The target is the bacterial chemotaxis protein CheW.

Target sequence: MTKNIRQFVEFKIGEEEYGIDILQVKTIERMMPITRVPKAPKFVEGVINLRGEIVPVIDLKKRFDLPSGETTDNTRIIIVSVDDITMGMIVDSATEVVQLAQDAIEPAPPITGSIDSDYLDGVGKIDGRLLILLNVAQLLKPQEISQLAQM

Starting minibinder sequence: MVKLYPGKNPIVIFLPDDTARVLRNYEDGLKYLEEAVEEYGSKAVKRALKLFKENAKEFKGKINVIISVVDN

Backbone model:
């Protein structure tokens, strides 16, 4: 049997480090103009034009009820797929891919950092650091997914 | 710096501005780097494309290897 190695895009929100499984990630983009959409759901910052495709963008700080911060030159939009929907997530930085053996991933405790454990795949240990492993598919309720699909 | 994360599927390529693409295979990675040479024109991206071509077998099959290209 071969151990499964999982790969994650590492990103930051505030001082905390997160990972998203690369199978959920399409691209990482610089900040670009976000067009607000009247009547869009509150968790949606707006839409971007990504090479001709209109992609809704959410701010993870607002989703996680974290304090707002400034956009910097390091701010990125991670483009992900959720149940056949493409969406962007604004993060403070995203510069690396990390690799974790499945046995280095532990279940998230009921509250991990500032985030409800319902949003998480677990916690990974790498190089003396802890990564909060985010599952994008669990960030959104079924009705929220339907709202994004109508955009 | 260009960061190349080889893998069987997918491959991840970070460009010097920390934009990136998750690519299904070697051929998509090659196309992405060719496009990046035209868009950025940097020595690091041109060098990364050259390494990507010259070492195709290694880039198709390896996991756990990070290759960083810094050229200035």
């Amino acid at each position: 049997m071969t151990k499964n190695i999982r790969q994650f895009v590492e990103f930051k929100i505030g001082e905390e480090e997160y990972g998203i499984d690369i199978l959920q990630v399409k691209t990482i983009e610089r900040m670009m103009p976000i067009t607000r959409v009247p009547k869009a759901p509150k968790f949606v910052e707006g839409v971007i034009n990504l090479r001709g495709e209109i992609v809704p963008v959410i701010d993870l700080k607002k989703r996680f009820d974290l304090p707002s911060g400034e956009t910097t030159d390091n701010t990125r939009i991670i483009i992900v797929s959720v149940d056949d929907i493409t969406m962007g997530m604004i993060v403070d930085s995203a510069t690396e891919v990390v690799q974790l053996a499945q046995d280095a991933i532990e279940p998230a405790p009921p509250i991990t950092g500032s985030i409800d454990s319902d949003y998480l795949d677990g916690v990974g240990k790498i190089d003396g650091r802890l990564l909060i492993l985010l599952n994008v598919a669990q960030l959104l309720k079924p009705q929220e997914i339907s709202q994004l699909a109508q955009m | 710096m260009v960061k190349l994360y080889p893998g069987k599927n997918p491959i991840v390529i970070f460009l010097p501005d920390d934009t990136a693409r998750v690519l299904r295979n070697y051929e998509d990675g090659l196309k992405y780097l060719e496009e990046a040479v035209e868009e950025y024109g940097s020595k690091a991206v041109k060098r990364a494309l050259k390494l990507f071509k010259e070492n195709a077998k290694e880039f198709k099959g390896k996991i756990n290897v990070i290759i960083s290209v810094v050229d200035n």

Every structure here is a prediction, and every statement about binding is inferred from those structures, with nothing measured.

Step 1 applies R21E+N64V to the starting design, the first template, and yields a poorer predicted binder. The binder's Arg21 lies against the target's Thr27, near the like charge of target Arg51, and its Asn64 touches target Gln99. Glutamate might seem a natural partner for Arg51, but the variant has no reliable pose, and the effects of the two substitutions cannot be separated.

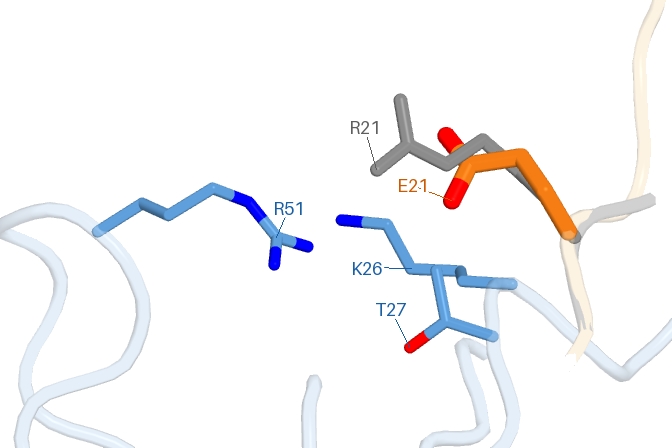
R21E beside target Lys26, Thr27 and Arg51, with the old side chain gray, the new one orange and target residues blue. The close-ups each come from a single predicted structure, whose polar contacts are dashed; only those that persist from model to model count as bonds in the text.

Step 2, Y5G+V22L, is a far poorer predicted binder. In the template, Tyr5 rests on target Glu96 and Val97 and hydrogen-bonds to the Val97 backbone. Binder Val22 contacts target Val25 and Lys26, pairing backbones with the latter. Glycine removes the ring, and leucine favors strands less than valine does; either could explain why no convincing complex emerges.

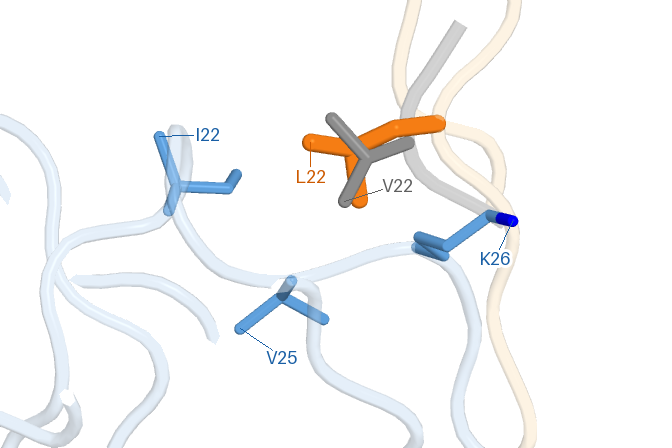
V22L with target Ile22, Val25 and Lys26.

In step 3, V65M leaves an essentially unchanged predicted binder. Neither valine nor methionine at this position in the binder's fourth strand keeps contact with CheW, which fits the lack of effect. The template retains Val65.

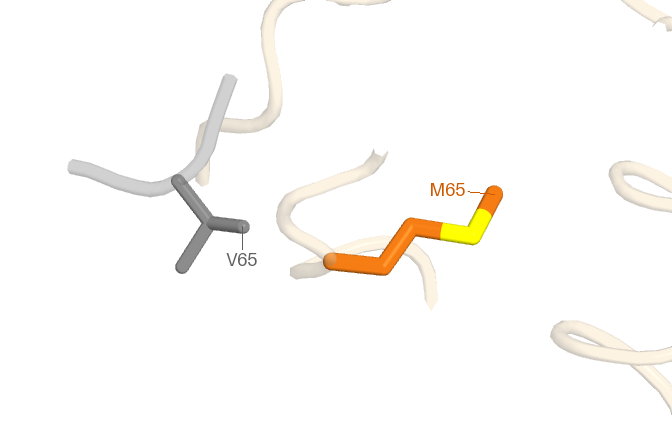
V65M, with the old binder overlaid on the new pose and no target residue near enough to draw.

Step 4 tries D18E, and the result is a much poorer predicted binder. Asp18, in the binder's third strand, sits against target Thr95 and hydrogen-bonds through its backbone to target Arg76. Glutamate keeps the charge and adds only a methylene, yet the docking becomes uncertain. This suggests that side-chain length or local backbone shape matters here.

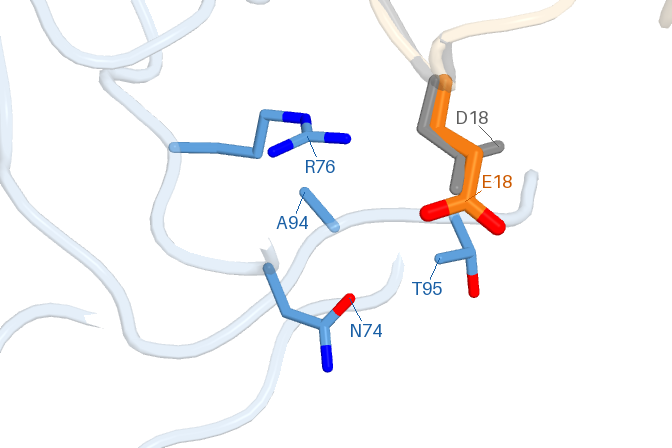
D18E among target Asn74, Arg76, Ala94 and Thr95.

With Y5E+P10E, step 5 produces a far poorer predicted binder. The binder's Tyr5 contacts target Glu96 and Val97, while its loop residue Pro10 lies on target Ile22 and Leu23. No dependable pose remains. Placing one carboxylate near an acidic residue and another against a hydrophobic patch is plausibly costly on both counts.

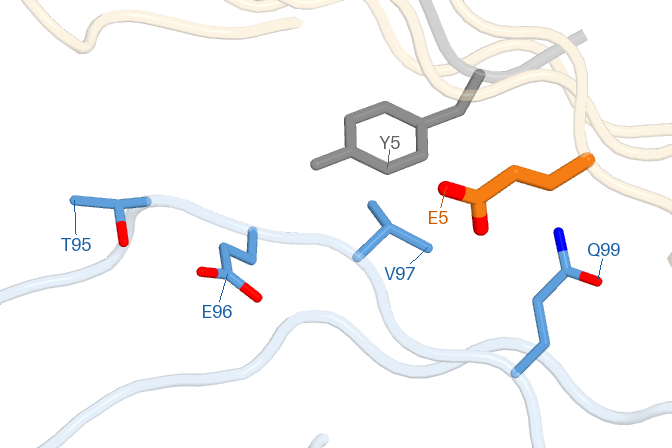
Y5E, overlaid on the earlier design's pose, with target Thr95, Glu96, Val97 and Gln99.

Step 6, R24Y, is a better predicted binder. The binder's Arg24, in a loop, has no lasting contact with CheW, whereas tyrosine grazes Ile22 and Leu23 on a target helix. An aromatic ring probably suits this nonpolar patch better than a charged group, although so light a contact may not be the whole explanation. Tyr24 enters the template.

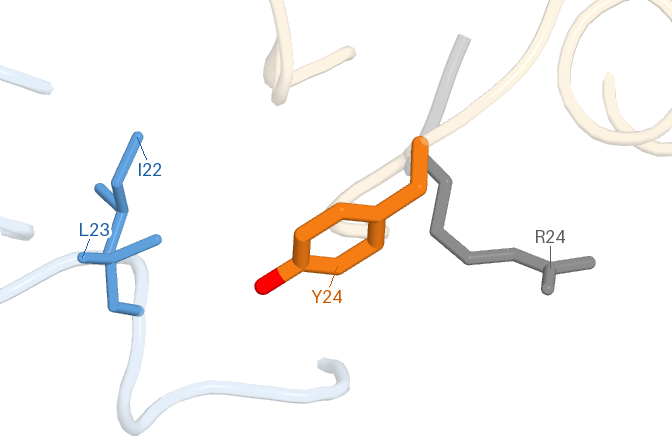
R24Y next to target Ile22 and Leu23.

Step 7 combines K3Q+Y5R+P6H+T19Y and gives a much poorer predicted binder. In the binder's first strand, Lys3 and Tyr5 hydrogen-bond to the target backbone at Thr95 and Val97, and Pro6 brushes target Gln7 and Gln99. Binder Thr19 lies against target Glu29 and Arg30. The variant cannot be placed with confidence, and with both regions altered, no single substitution can be blamed.

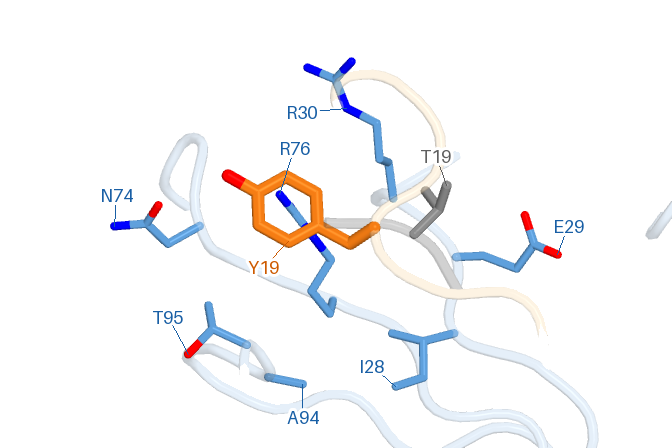
T19Y with nearby target residues, including Ile28, Glu29, Arg30 and Arg76.

A poorer predicted binder comes from M1G+S68Y in step 8. Neither position holds a steady contact before or after. Elsewhere, the binder's Tyr5 picks up target Gln99 and its Phe14 picks up Val97. However, Lys3 loses its hydrogen bond to target Thr95, Tyr5 leaves Glu96 and Pro10 leaves Leu23, so the effect appears to be indirect.

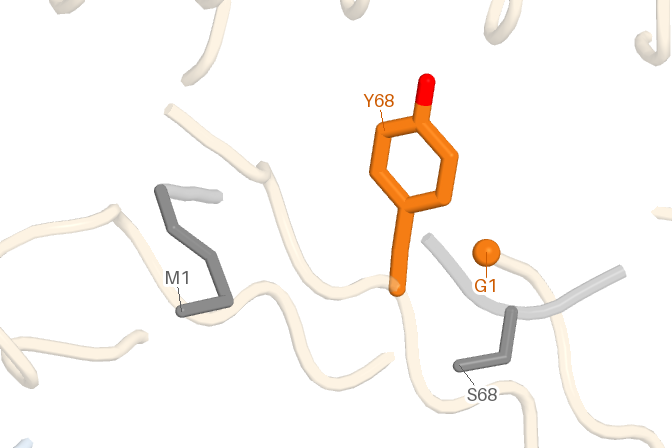
M1G+S68Y, with the old binder overlaid on the new pose and no target residue within drawing range.

Step 9, K8L+N9K, is a poorer predicted binder. Both loop positions start without stable contacts; Leu8 gains none, while Lys9 hydrogen-bonds to the backbone of target Ile5. Binder Phe14, Val22 and Asn64 also gain contacts, with target Val97, Ile22 and Gln7 respectively. Against this, the binder's Lys3 and Tyr5 lose their hydrogen bonds to the target backbone and Tyr5 leaves Glu96, which may outweigh the gains.

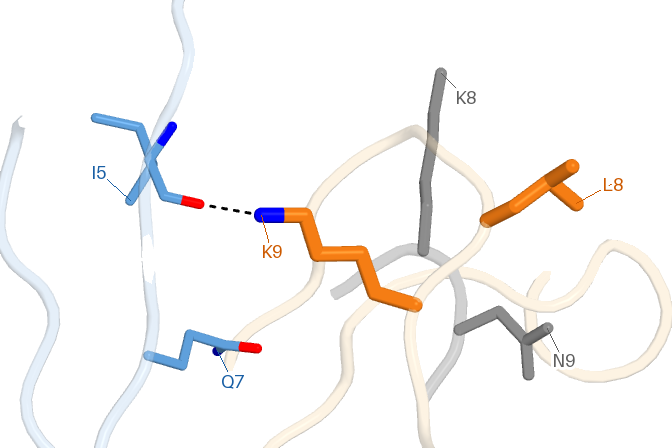
K8L+N9K near target Ile5 and Gln7.

In step 10, Y5S+P6Y+A20V+Y40E makes a far poorer predicted binder. The binder's Ala20 nestles against target Ile28, and their backbones hydrogen-bond. Binder Pro6 only skims target Gln7 and Gln99, as Tyr40 does Arg30. The complex is no longer well defined. Crowding by valine and loss of the Tyr5 ring from target Glu96 and Val97 are both possible causes.

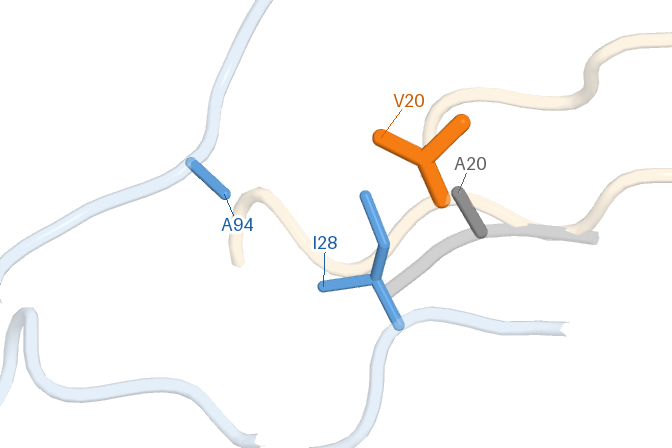
A20V, overlaid on the earlier design's pose, with target Ile28 and Ala94.

Step 11 introduces K8L+N64G+V65Y+S68Y and yields a better predicted binder. None of these positions has a steady contact in the current template, and Gly64 and Tyr65 add none. Leu8, however, settles on target Ile5 and Gln7, with a hydrogen bond from its backbone to Gln7. Tyr68 lies on target Glu96 and hydrogen-bonds to the Val97 backbone, the very contacts that binder Tyr5 now gives up. The binder's Lys3 also releases target Thr95, while its Pro6 backbone bonds to Gln99 and its Phe14 and Ile66 gain Val97.

K8L and S68Y each appeared in a poorer predicted binder without making these contacts, so their value seems to depend on the accompanying substitutions. All four are carried into the template.

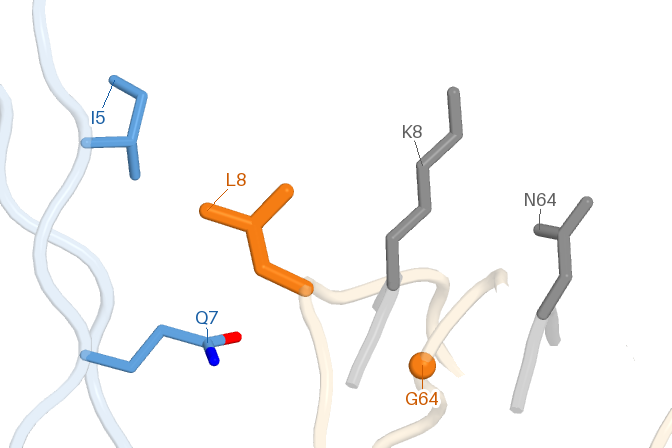
K8L and N64G with target Ile5 and Gln7.

Step 12, A20Y, is a much poorer predicted binder. The backbone pairing and close fit of binder Ala20 with target Ile28 give way to an unresolved pose. A tyrosine ring probably cannot fit where the two strands meet. Together with the valine variant in step 10, this points to a site with little spare room.

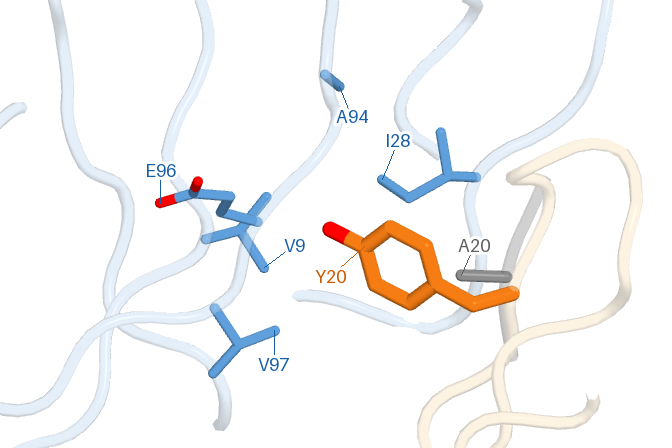
A20Y among target Val9, Ile28, Ala94, Glu96 and Val97.

For step 13, I66W gives a poorer predicted binder. The binder's Ile66 rests on target Val97 and Gln99, but tryptophan keeps neither contact, and the hydrogen bond from binder Pro6 to Gln99 disappears too. The larger ring apparently fits this edge of the interface less well than a branched aliphatic chain.

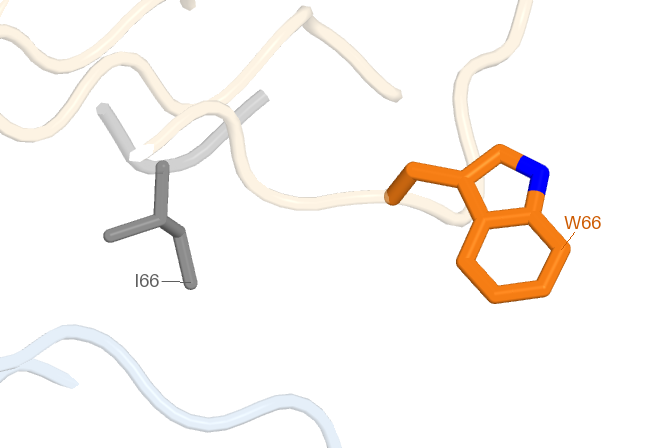
I66W, with the old binder overlaid on the new pose and no target residue close enough to show.

Step 14, P6T+D18S+T19A+Y68Q, results in a far poorer predicted binder. All four template residues touch CheW: Pro6 at Gln99, Asp18 at Thr95, Thr19 at Glu29 and Arg30, and Tyr68 at Glu96 and Val97. No trustworthy pose is found. Smaller side chains at 18, 19 and 68 probably leave less surface to bury, though their separate effects are unknown.

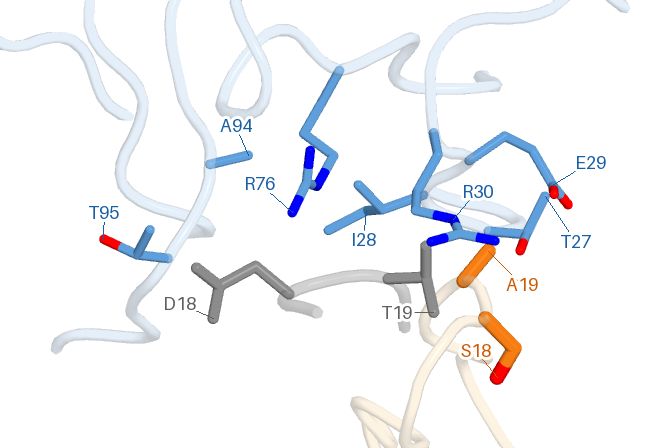
D18S and T19A with target residues including Glu29, Arg30, Arg76 and Thr95.

T19I+R21S+Y24P+E39P, in step 15, is a much poorer predicted binder, with no settled position on the target. Beforehand, the binder's Thr19 and Arg21 contact target Glu29, Arg30 and Thr27, its Tyr24 grazes Leu23, and its Glu39 forms a salt bridge with Arg30. Proline at 39 removes that charge and may distort the binder's first helix, but the other substitutions could contribute as well.

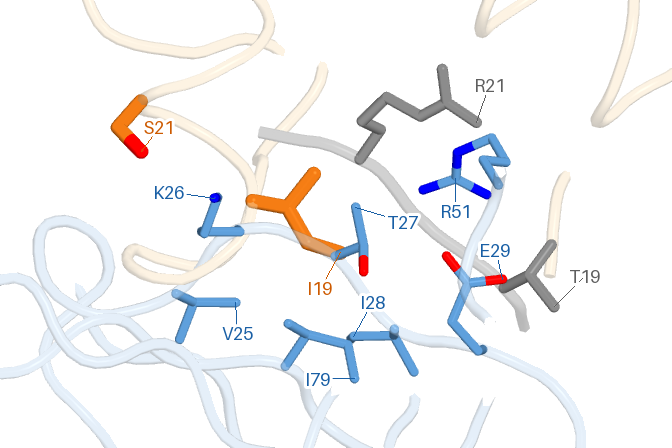
T19I and R21S, overlaid on the earlier design's pose, with target residues including Thr27, Ile28, Glu29 and Arg51.

Step 16 makes R47E+I63K and obtains a better predicted binder. Position 47 lies in the binder's second helix and position 63 in a loop, and neither engages CheW before or after. The contacts do not explain the gain; an effect on the binder's own fold or surface charge is possible. The template takes both substitutions.

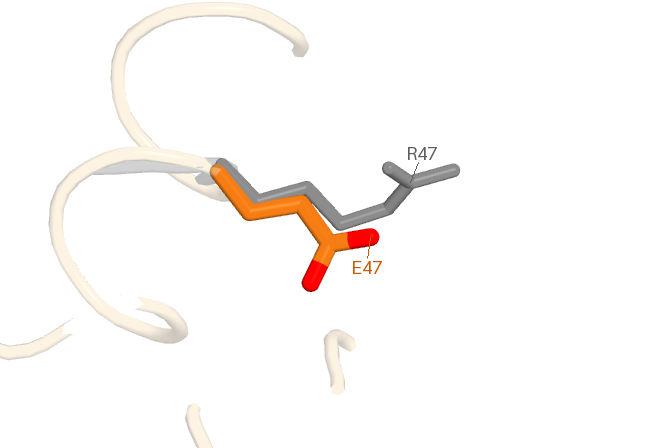
R47E, with no target residue near enough to draw.

In step 17, D17E is a far poorer predicted binder. The binder's loop residue Asp17 forms a salt bridge with target Arg30 and hydrogen-bonds through its backbone to target Arg76. Glutamate offers the same charge, yet no credible pose survives. As at position 18, the shorter aspartate may be needed to shape the turn or to position the carboxylate.

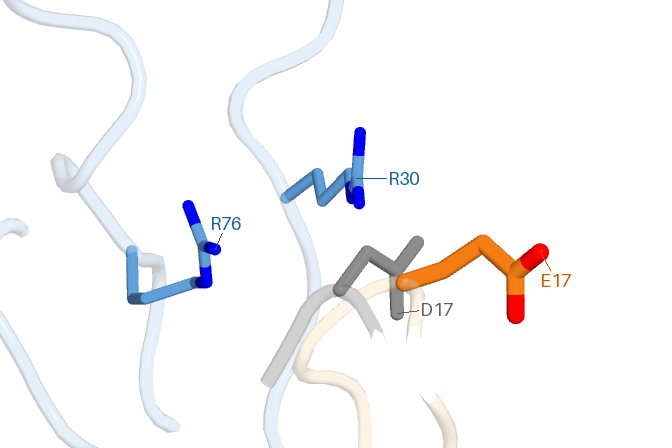
D17E with target Arg30 and Arg76.

Step 18 tests L8G+N9P+D18G+Y68E, which proves a much poorer predicted binder. In the template, Leu8 covers target Ile5 and Gln7, Asp18 meets Thr95, and Tyr68 lies on Glu96, while Asn9 has no regular partner. The variant's placement is uncertain. The glycines strip away contacting side chains, and Glu68 may repel target Glu96.

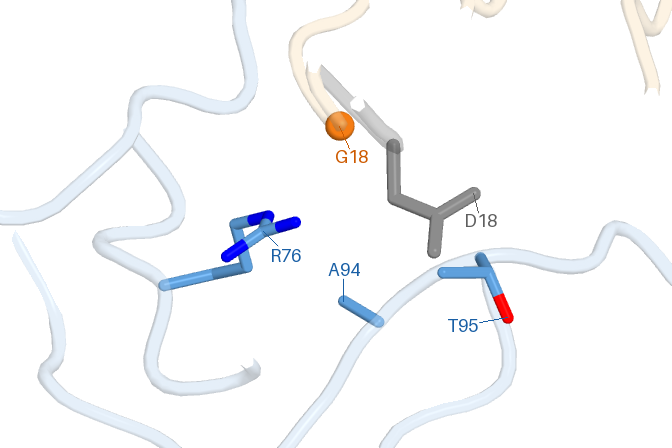
D18G beside target Arg76, Ala94 and Thr95.

Step 19, I66V+V70H, gives a poorer predicted binder. Valine at 66 keeps target Val97 but no longer reaches Gln99. Position 70 stays clear of CheW, and binder Pro10 gains a contact with target Ile22. The shorter side chain at 66 is a plausible cause, although His70 could also affect the binder's fold.

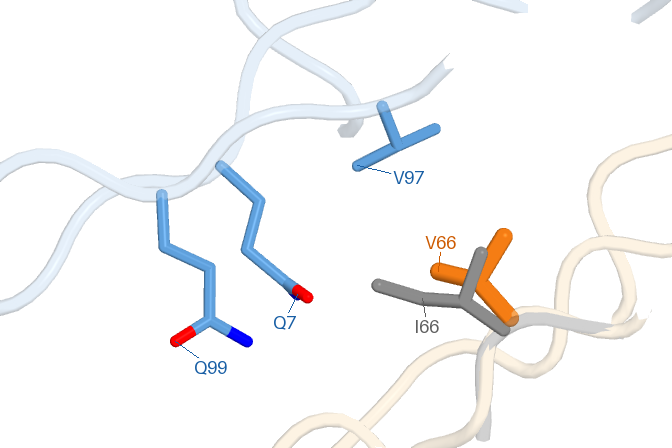
I66V with target Gln7, Val97 and Gln99.

The best design is the template from step 16, carrying K8L+R24Y+R47E+I63K+N64G+V65Y+S68Y. It is a far better predicted binder than the starting design, and its interface is modelled with confidence.

Final sequence: MVKLYPGLNPIVIFLPDDTARVLYNYEDGLKYLEEAVEEYGSKAVKEALKLFKENAKEFKGKKGYIIYVVDN

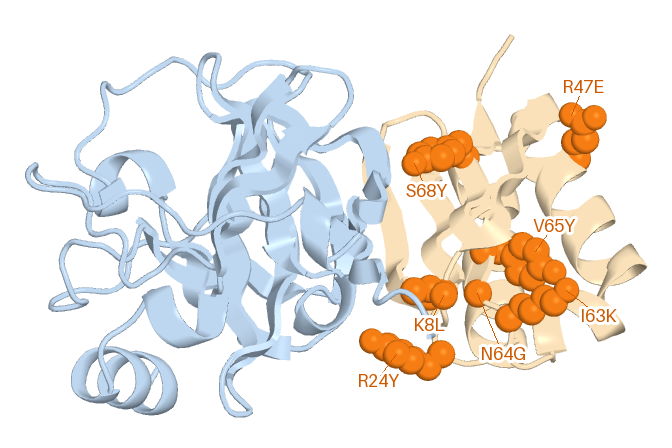
The final complex, with the target pale blue, the binder pale orange and the side chains that differ from the start as orange spheres.

The predictions favor a binder that lays a strand alongside CheW, pairing the backbones of its Ala20 and Val22 with target Ile28 and Lys26. Position 20 does best small, with compact Thr19 and Val22 nearby. Binder Val12 and Phe14 supply hydrophobic cover for target Ile22, Ile28 and Val97, though neither was varied. Target Arg30 is met by acidic groups from binder Asp17 and Glu39, and aspartate is strongly preferred to glutamate at both 17 and 18.

Along target Glu96 to Gln99, the favored designs provide a tyrosine that covers Glu96 and hydrogen-bonds to the Val97 backbone, first from position 5 and later from 68. Binder Ile66 spans Val97 and Gln99, and the Pro6 backbone bonds to Gln99. At the margins, the models favor tyrosine at 24 near target Leu23 and, in the right combination, leucine at 8 against target Ile5 and Gln7.

The predictions argue against bulk at position 20, lengthening either aspartate, and replacing Ile66 with a much larger residue. With less certainty, because the substitutions came in groups, they also disfavor shortening Ile66, removing the tyrosine that holds Val97, and putting acidic side chains beside target Glu96 or the Ile22 and Leu23 patch.